Engineer: What surface does this nanobody cover on its target, autophagy-related protein 8 from Dictyostelium discoideum?

The target is: MVHVSSFKNDHPLDKRREVAERIRSKYLDRIPVIVEKAPRSDAPDIDKKKYLVPADITVGKFVYEIRKHMTKVSAEKAIYLFVNNTIPPTAALISQIYERYKDEDGFLYITYSGENTFG

The starting binder is: DVQLVESGGGLVQPGGSLRLSCAASGFTSSIVSQGWFRQAPGKEREFIGAIEIRWGIPFYAVSEWGRFTISRDNSKNTLYLQMNSLRPEDTAVYYCAAATGGSGASRDGYRYWGQGTLVTVSS

The predicted pose of the binder on its target:
Amino acid sequence: MVHVSSFKNDHPLDKRREVAERIRSKYLDRIPVIVEKAPRSDAPDIDKKKYLVPADITVGKFVYEIRKHMTKVSAEKAIYLFVNNTIPPTAALISQIYERYKDEDGFLYITYSGENTFG
Amino acid sequence: DVQLVESGGGLVQPGGSLRLSCAASGFTSSIVSQGWFRQAPGKEREFIGAIEIRWGIPFYAVSEWGRFTISRDNSKNTLYLQMNSLRPEDTAVYYCAAATGGSGASRDGYRYWGQGTLVTVSS
Repeated sequence: MVHVSSFKNDHPLDKRREVAERIRSKYLDRIPVIVEKAPRSDAPDIDKKKYLVPADITVGKFVYEIRKHMTKVSAEKAIYLFVNNTIPPTAALISQIYERYKDEDGFLYITYSGENTFG
Repeated sequence: DVQLVESGGGLVQPGGSLRLSCAASGFTSSIVSQGWFRQAPGKEREFIGAIEIRWGIPFYAVSEWGRFTISRDNSKNTLYLQMNSLRPEDTAVYYCAAATGGSGASRDGYRYWGQGTLVTVSS
């Protein structure tokens, strides 16, 4: 699947790396996360894509927070999060996901979709 | 030697909008990041979002998806918080904070804080 994050398209690697390092050094208990919609998903757009996420919340809590602010999604529609094209365990901590899947630039990239398969 | 002063708070009806300002003075060239926080009665201080000063890139708390926007006017050393679609639950004292270069700041990296500006959302 050839999808490049809009954040990566807008900012060269050395800039992204510097921003992540500065954020991490000043926000020790938070993870810099980029959240974007999967290319062909019918899930609602979200207005903000860049977050500082508490390191000690679970993936499940993070999904709950994302859903809460989607103004056009019905309560019955599933929303799935993907990290490195896989759905992470809901009980995992965001810090655990970060250490395993952080990008070379120091950000964690998360994609959301209305379908449980990436693509 | 950084001083921060918030303004723009007040009474607003549900569904309304407010723009808060945070004017920085003193040794402002040392500021590397600024953030917004709020504290509702009886609750802990809550992070809203922050802006990295060099590139002007804002980041948000996961709980504040979409209604609030952080920006900064570098020529005025002023941080802004645009709040839309306000709800009674947004009633709180809003604080701005600044982090300077170096280590040893608080858990969230902020050393300097304003006095706060009160926002009341009530019909």

Analyst: It covers a partly hydrophobic patch where helices meet strands, bordered by charged side chains. All structures and binding outcomes here are computed from models of the complex, not measured. Numbering is sequential along each chain and follows no antibody scheme. Each design is compared with the incumbent, the best so far.

Engineer: Take S to R at position 103, R to V at 107 and D to G at 108, in CDR3.

Analyst: Binder S103 has no stable contact, R107 forms a salt bridge with target D29, and D108 grazes target K26, Y27 and R30. The design scores about level with the start, which stays. V107 makes a backbone hydrogen bond to target K26, so the salt bridge seems dispensable in this combination.

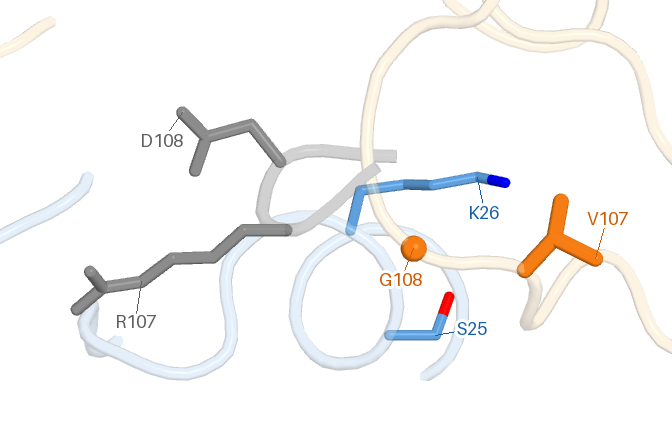
R to V at position 107 and D to G at 108, old side chains gray and new orange, with target S25 and K26 in blue. The close-ups each come from a single predicted structure, whose polar contacts are dashed; the text counts only contacts that most of the models share.

Engineer: What about R to K at position 107 alone, changing that partner of target D29?

Analyst: It roughly ties and is set aside. K107 has no lasting contact, again suggesting that the bridge contributes little.

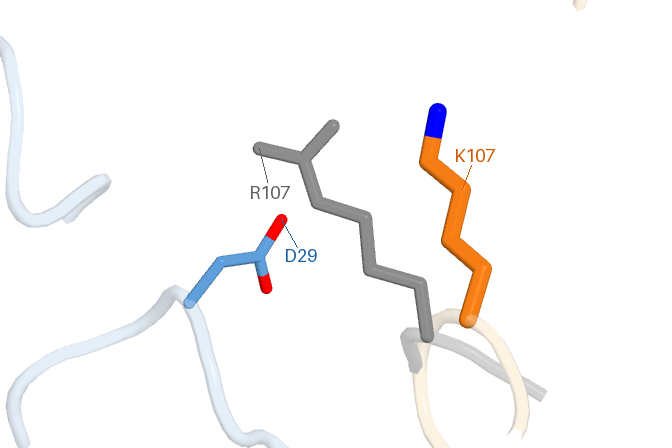
R to K at position 107, with target D29.

Engineer: And E to N at position 52 and P to I at 58, in CDR2, with R to V at 107?

Analyst: Binder E52 pairs with target R22 and rests against I23, P58 brushes target K50, and R107 bridges to target D29. This scores below the incumbent. The binder sits differently, with N52 hydrogen bonding to target E65 and I58 to the backbone of target L52. Losing the acid opposite R22 may contribute, but that substitution isn't isolated.

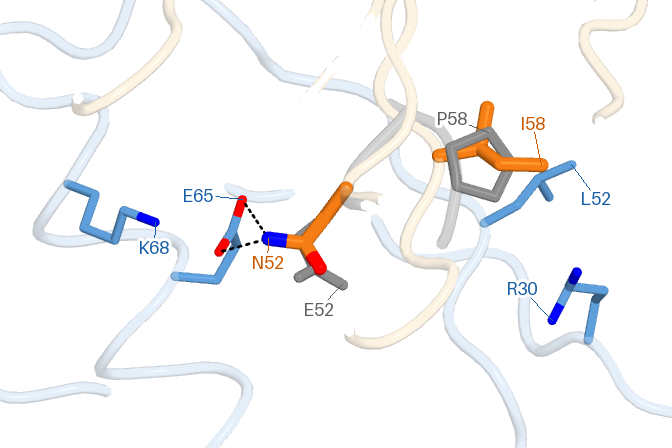
E to N at position 52 and P to I at 58, with target R30, L52, E65 and K68.

Engineer: How does F to S at position 59 fare?

Analyst: F59, in CDR2, nestles among target V19, I23, K50, Y51, L52 and F107. The design scores far below the incumbent. No reliable binding arrangement emerges, probably because small, polar serine cannot fill that largely hydrophobic pocket.

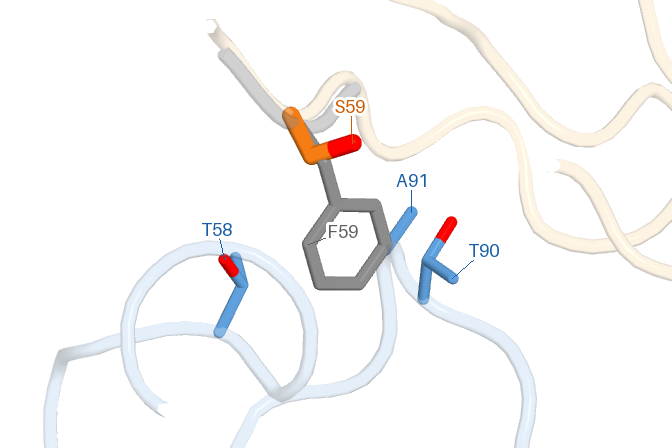
F to S at position 59, with target T58, T90 and A91.

Engineer: Consider R to K at position 54, W to Y at 55 and T to V at 100.

Analyst: In CDR2, R54 pairs with target E18 but lies near the like-charged R22, and W55 leans on target K15 and V19. In CDR3, T100 has a backbone hydrogen bond to target K26. The design scores above the incumbent and replaces it. K54 keeps the salt bridge, V100 keeps the backbone bond, and Y55 retains the packing while adding a hydrogen bond to target E18. That bond and less repulsion from R22 may help, though the credit belongs to the set.

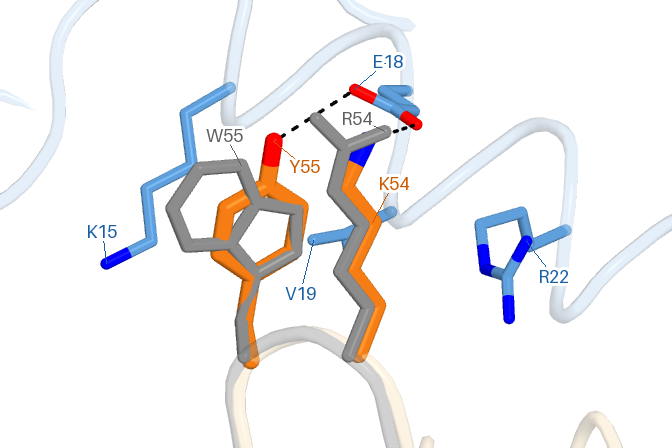
W to Y at position 55 and R to K at 54, with target K15, E18, V19 and R22.

Engineer: What of E to N at position 52, A to V at 105 and Y to F at 110?

Analyst: Binder E52 pairs with target R22. In CDR3, A105 skims target L28, and Y110 both packs against and hydrogen bonds to target Y27. Together the substitutions score far below the incumbent. The binder's placement is too uncertain to read contacts, but removing the charge, the hydroxyl or both could be responsible.

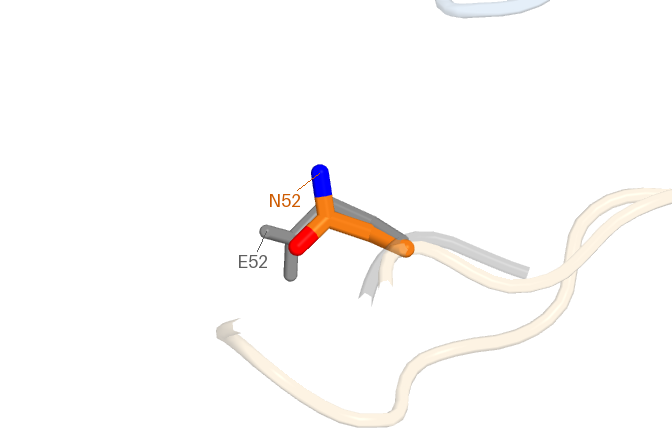
E to N at position 52, with no target residue near enough to draw.

Engineer: Suppose we take P to Q at position 58, F to Q at 59 and S to Y at 103.

Analyst: Binder P58 grazes target K50, F59 fills the pocket, and S103 has no regular partner. This one scores below the incumbent. In an altered orientation, Q58 bonds to the backbone of target L52, while Q59 lies against target K49 and Y51 and hydrogen bonds to H69. Polar glutamine is probably a poor replacement for the buried ring.

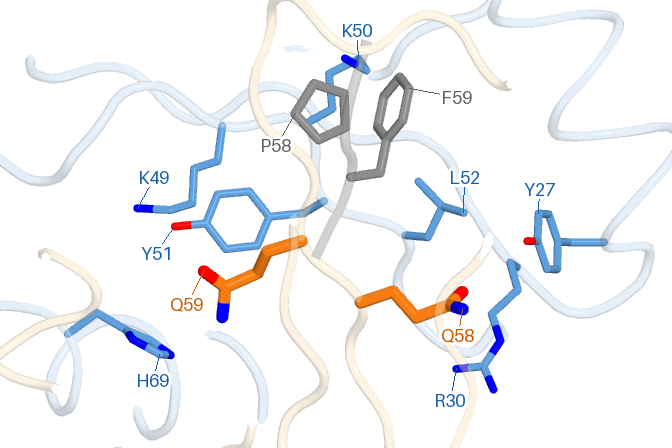
F to Q at position 59 and P to Q at 58, with target residues including K49, Y51, L52 and H69.

Engineer: And E to S at position 52, P to I at 58 and R to V at 107?

Analyst: Binder E52 contacts target R22 and I23, P58 brushes target K50, and R107 has no firm contact in this incumbent. The result scores far below it. No dependable complex is predicted. As with asparagine, a neutral residue at 52 is a plausible but unproven cause.

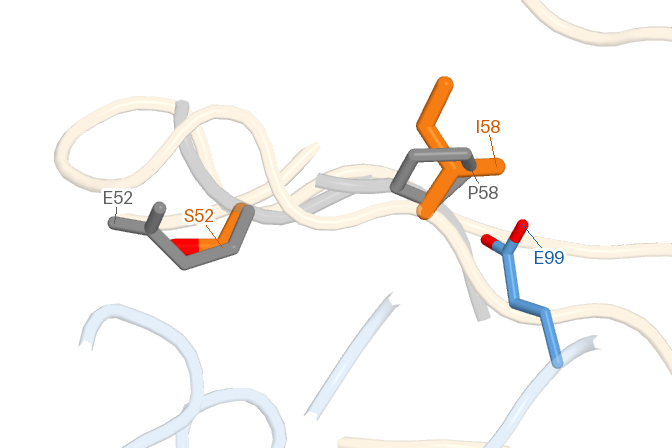
E to S at position 52 and P to I at 58, with target E99.

Engineer: How about E to D at position 52, P to I at 58 and S to R at 103?

Analyst: Again binder E52 meets target R22 and I23, P58 skims target K50, and S103 is unengaged. Scoring above the incumbent, this design takes its place. D52 keeps the bridge to R22 and packs against target V19, while binder I57 now reaches target F7 and H11. I58 and R103 make little or no contact. The shorter acid may seat CDR2 better, or replacing proline may relax the loop.

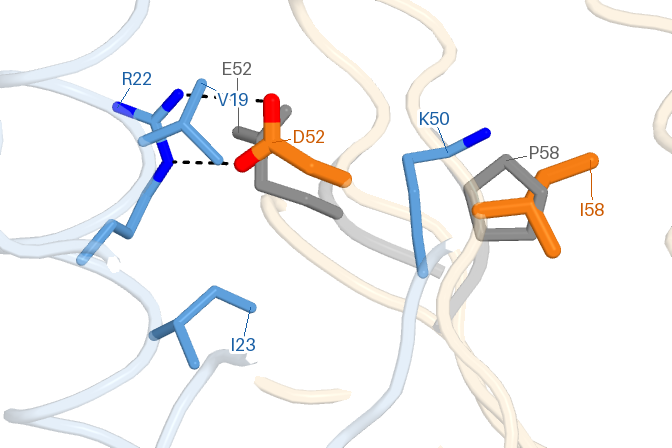
E to D at position 52 and P to I at 58, with target V19, R22, I23 and K50.

Engineer: What does R to E at position 111 do?

Analyst: R111, in CDR3, has no consistent target partner. The design scores slightly above the incumbent and is carried forward. E111 forms a salt bridge with target K26, so the complementary charge likely explains the small gain.

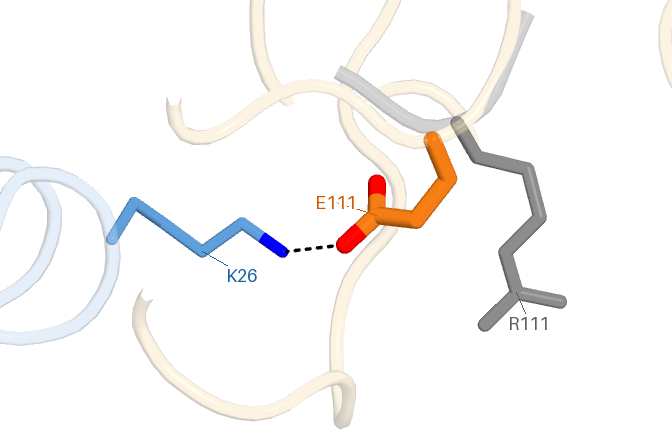
R to E at position 111, with target K26.

Engineer: Take A to I at position 50, V to H at 100 and A to K at 105.

Analyst: A50, in CDR2, just reaches target Y27, V100 has its backbone bond to target K26, and A105 now rests on target K26 and L28. The design scores about even, so the incumbent stays. I50 packs against target Y27 and L52, and H100 keeps the bond, but K105 disengages and binder S33 loses its hydrogen bond to Y27. Gains and losses may cancel.

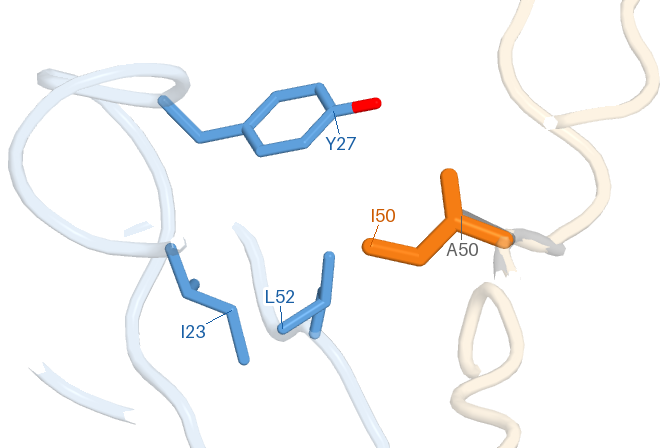
A to I at position 50, with target I23, Y27 and L52.

Engineer: What about I to L at position 31, D to G at 108 and E to D at 111?

Analyst: I31, in CDR1, lacks a stable contact, D108 grazes target Y27, and E111 pairs with target K26. It is effectively a tie, and none is kept. L31 remains unengaged, G108 makes a backbone hydrogen bond with target S25, and D111 preserves the bridge. Either acid seems to serve at 111.

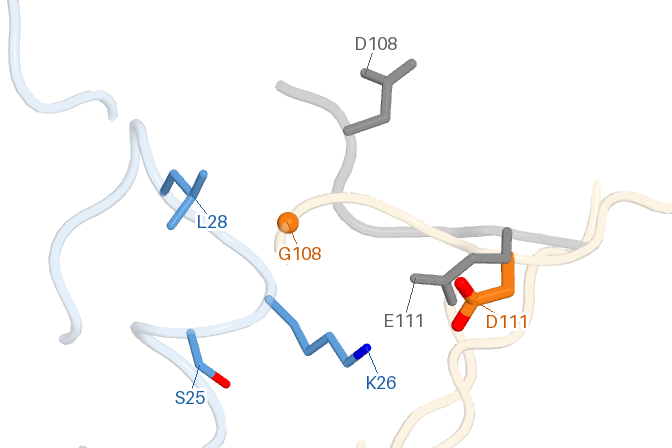
D to G at position 108 and E to D at 111, with target S25, K26 and L28.

Engineer: And D to E at position 52, A to Q at 99 and R to Q at 103?

Analyst: Binder D52 contacts target V19 and R22, while A99 and R103, in CDR3, lightly touch target K26. The design scores below the incumbent. E52 keeps both contacts, Q99 lies against target K26 and Y27, and Q103 makes a backbone hydrogen bond to K26. Elsewhere, binder S33 loses its bond to target Y27, and binder K54 and Y60 lose packing against target E18 and Y51, respectively. Extra bulk at 52 or 99 might disturb the fit, but the contacts don't settle it.

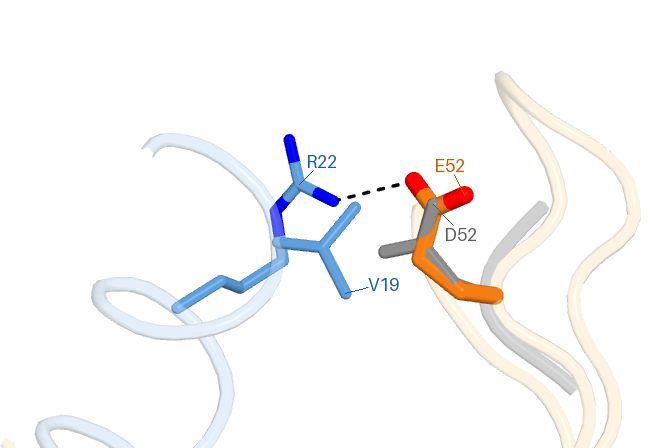
D to E at position 52, with target V19 and R22.

Engineer: Consider Y to R at position 55, F to Y at 59 and R to Y at 103.

Analyst: Binder Y55 covers target K15, E18 and V19, F59 occupies the pocket, and R103 brushes target K26. This scores far below the incumbent. The binder has no trustworthy placement. A hydroxyl in the pocket or a positive charge near target K15 could be unfavorable, but their effects can't be separated.

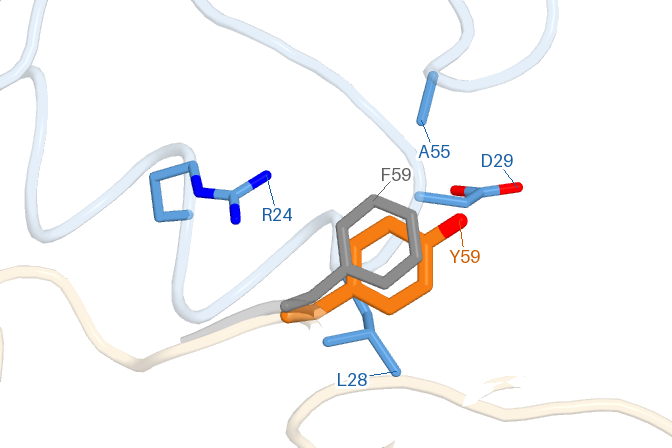
F to Y at position 59, with target R24, L28, D29 and A55.

Engineer: Which design is best overall?

Analyst: The one carrying D52, K54, Y55, I58, V100, R103 and E111. It scores far above the start, with a confidently predicted interface.

Its sequence is: DVQLVESGGGLVQPGGSLRLSCAASGFTSSIVSQGWFRQAPGKEREFIGAIDIKYGIIFYAVSEWGRFTISRDNSKNTLYLQMNSLRPEDTAVYYCAAAVGGRGASRDGYEYWGQGTLVTVSS

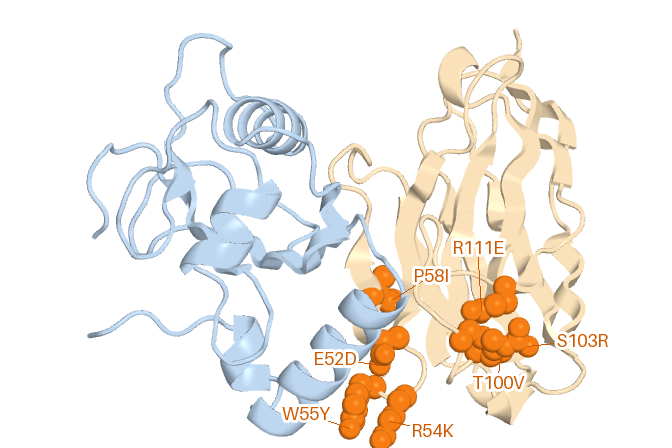
The whole final complex, target pale blue and binder pale orange, with side chains that differ from the start as orange spheres.

Engineer: So what does this target want from a binder?

Analyst: The predictions favor phenylalanine at binder position 59, filling the hydrophobic pocket, beside framework Y60, whose backbone pairs with target K50 and L52. They favor an acid at 52 facing target R22, with aspartate in the best combination, and binder K54 and Y55 together against target E18. In CDR3, the best design keeps Y110 against target Y27, and an acid at 111 facing target K26 adds a little.

Binder position 107 appears tolerant, and extra contacts alone don't ensure stronger predicted binding. The models argue against serine at 59 most directly and, from combined substitutions, against other polar groups there or a neutral residue at 52.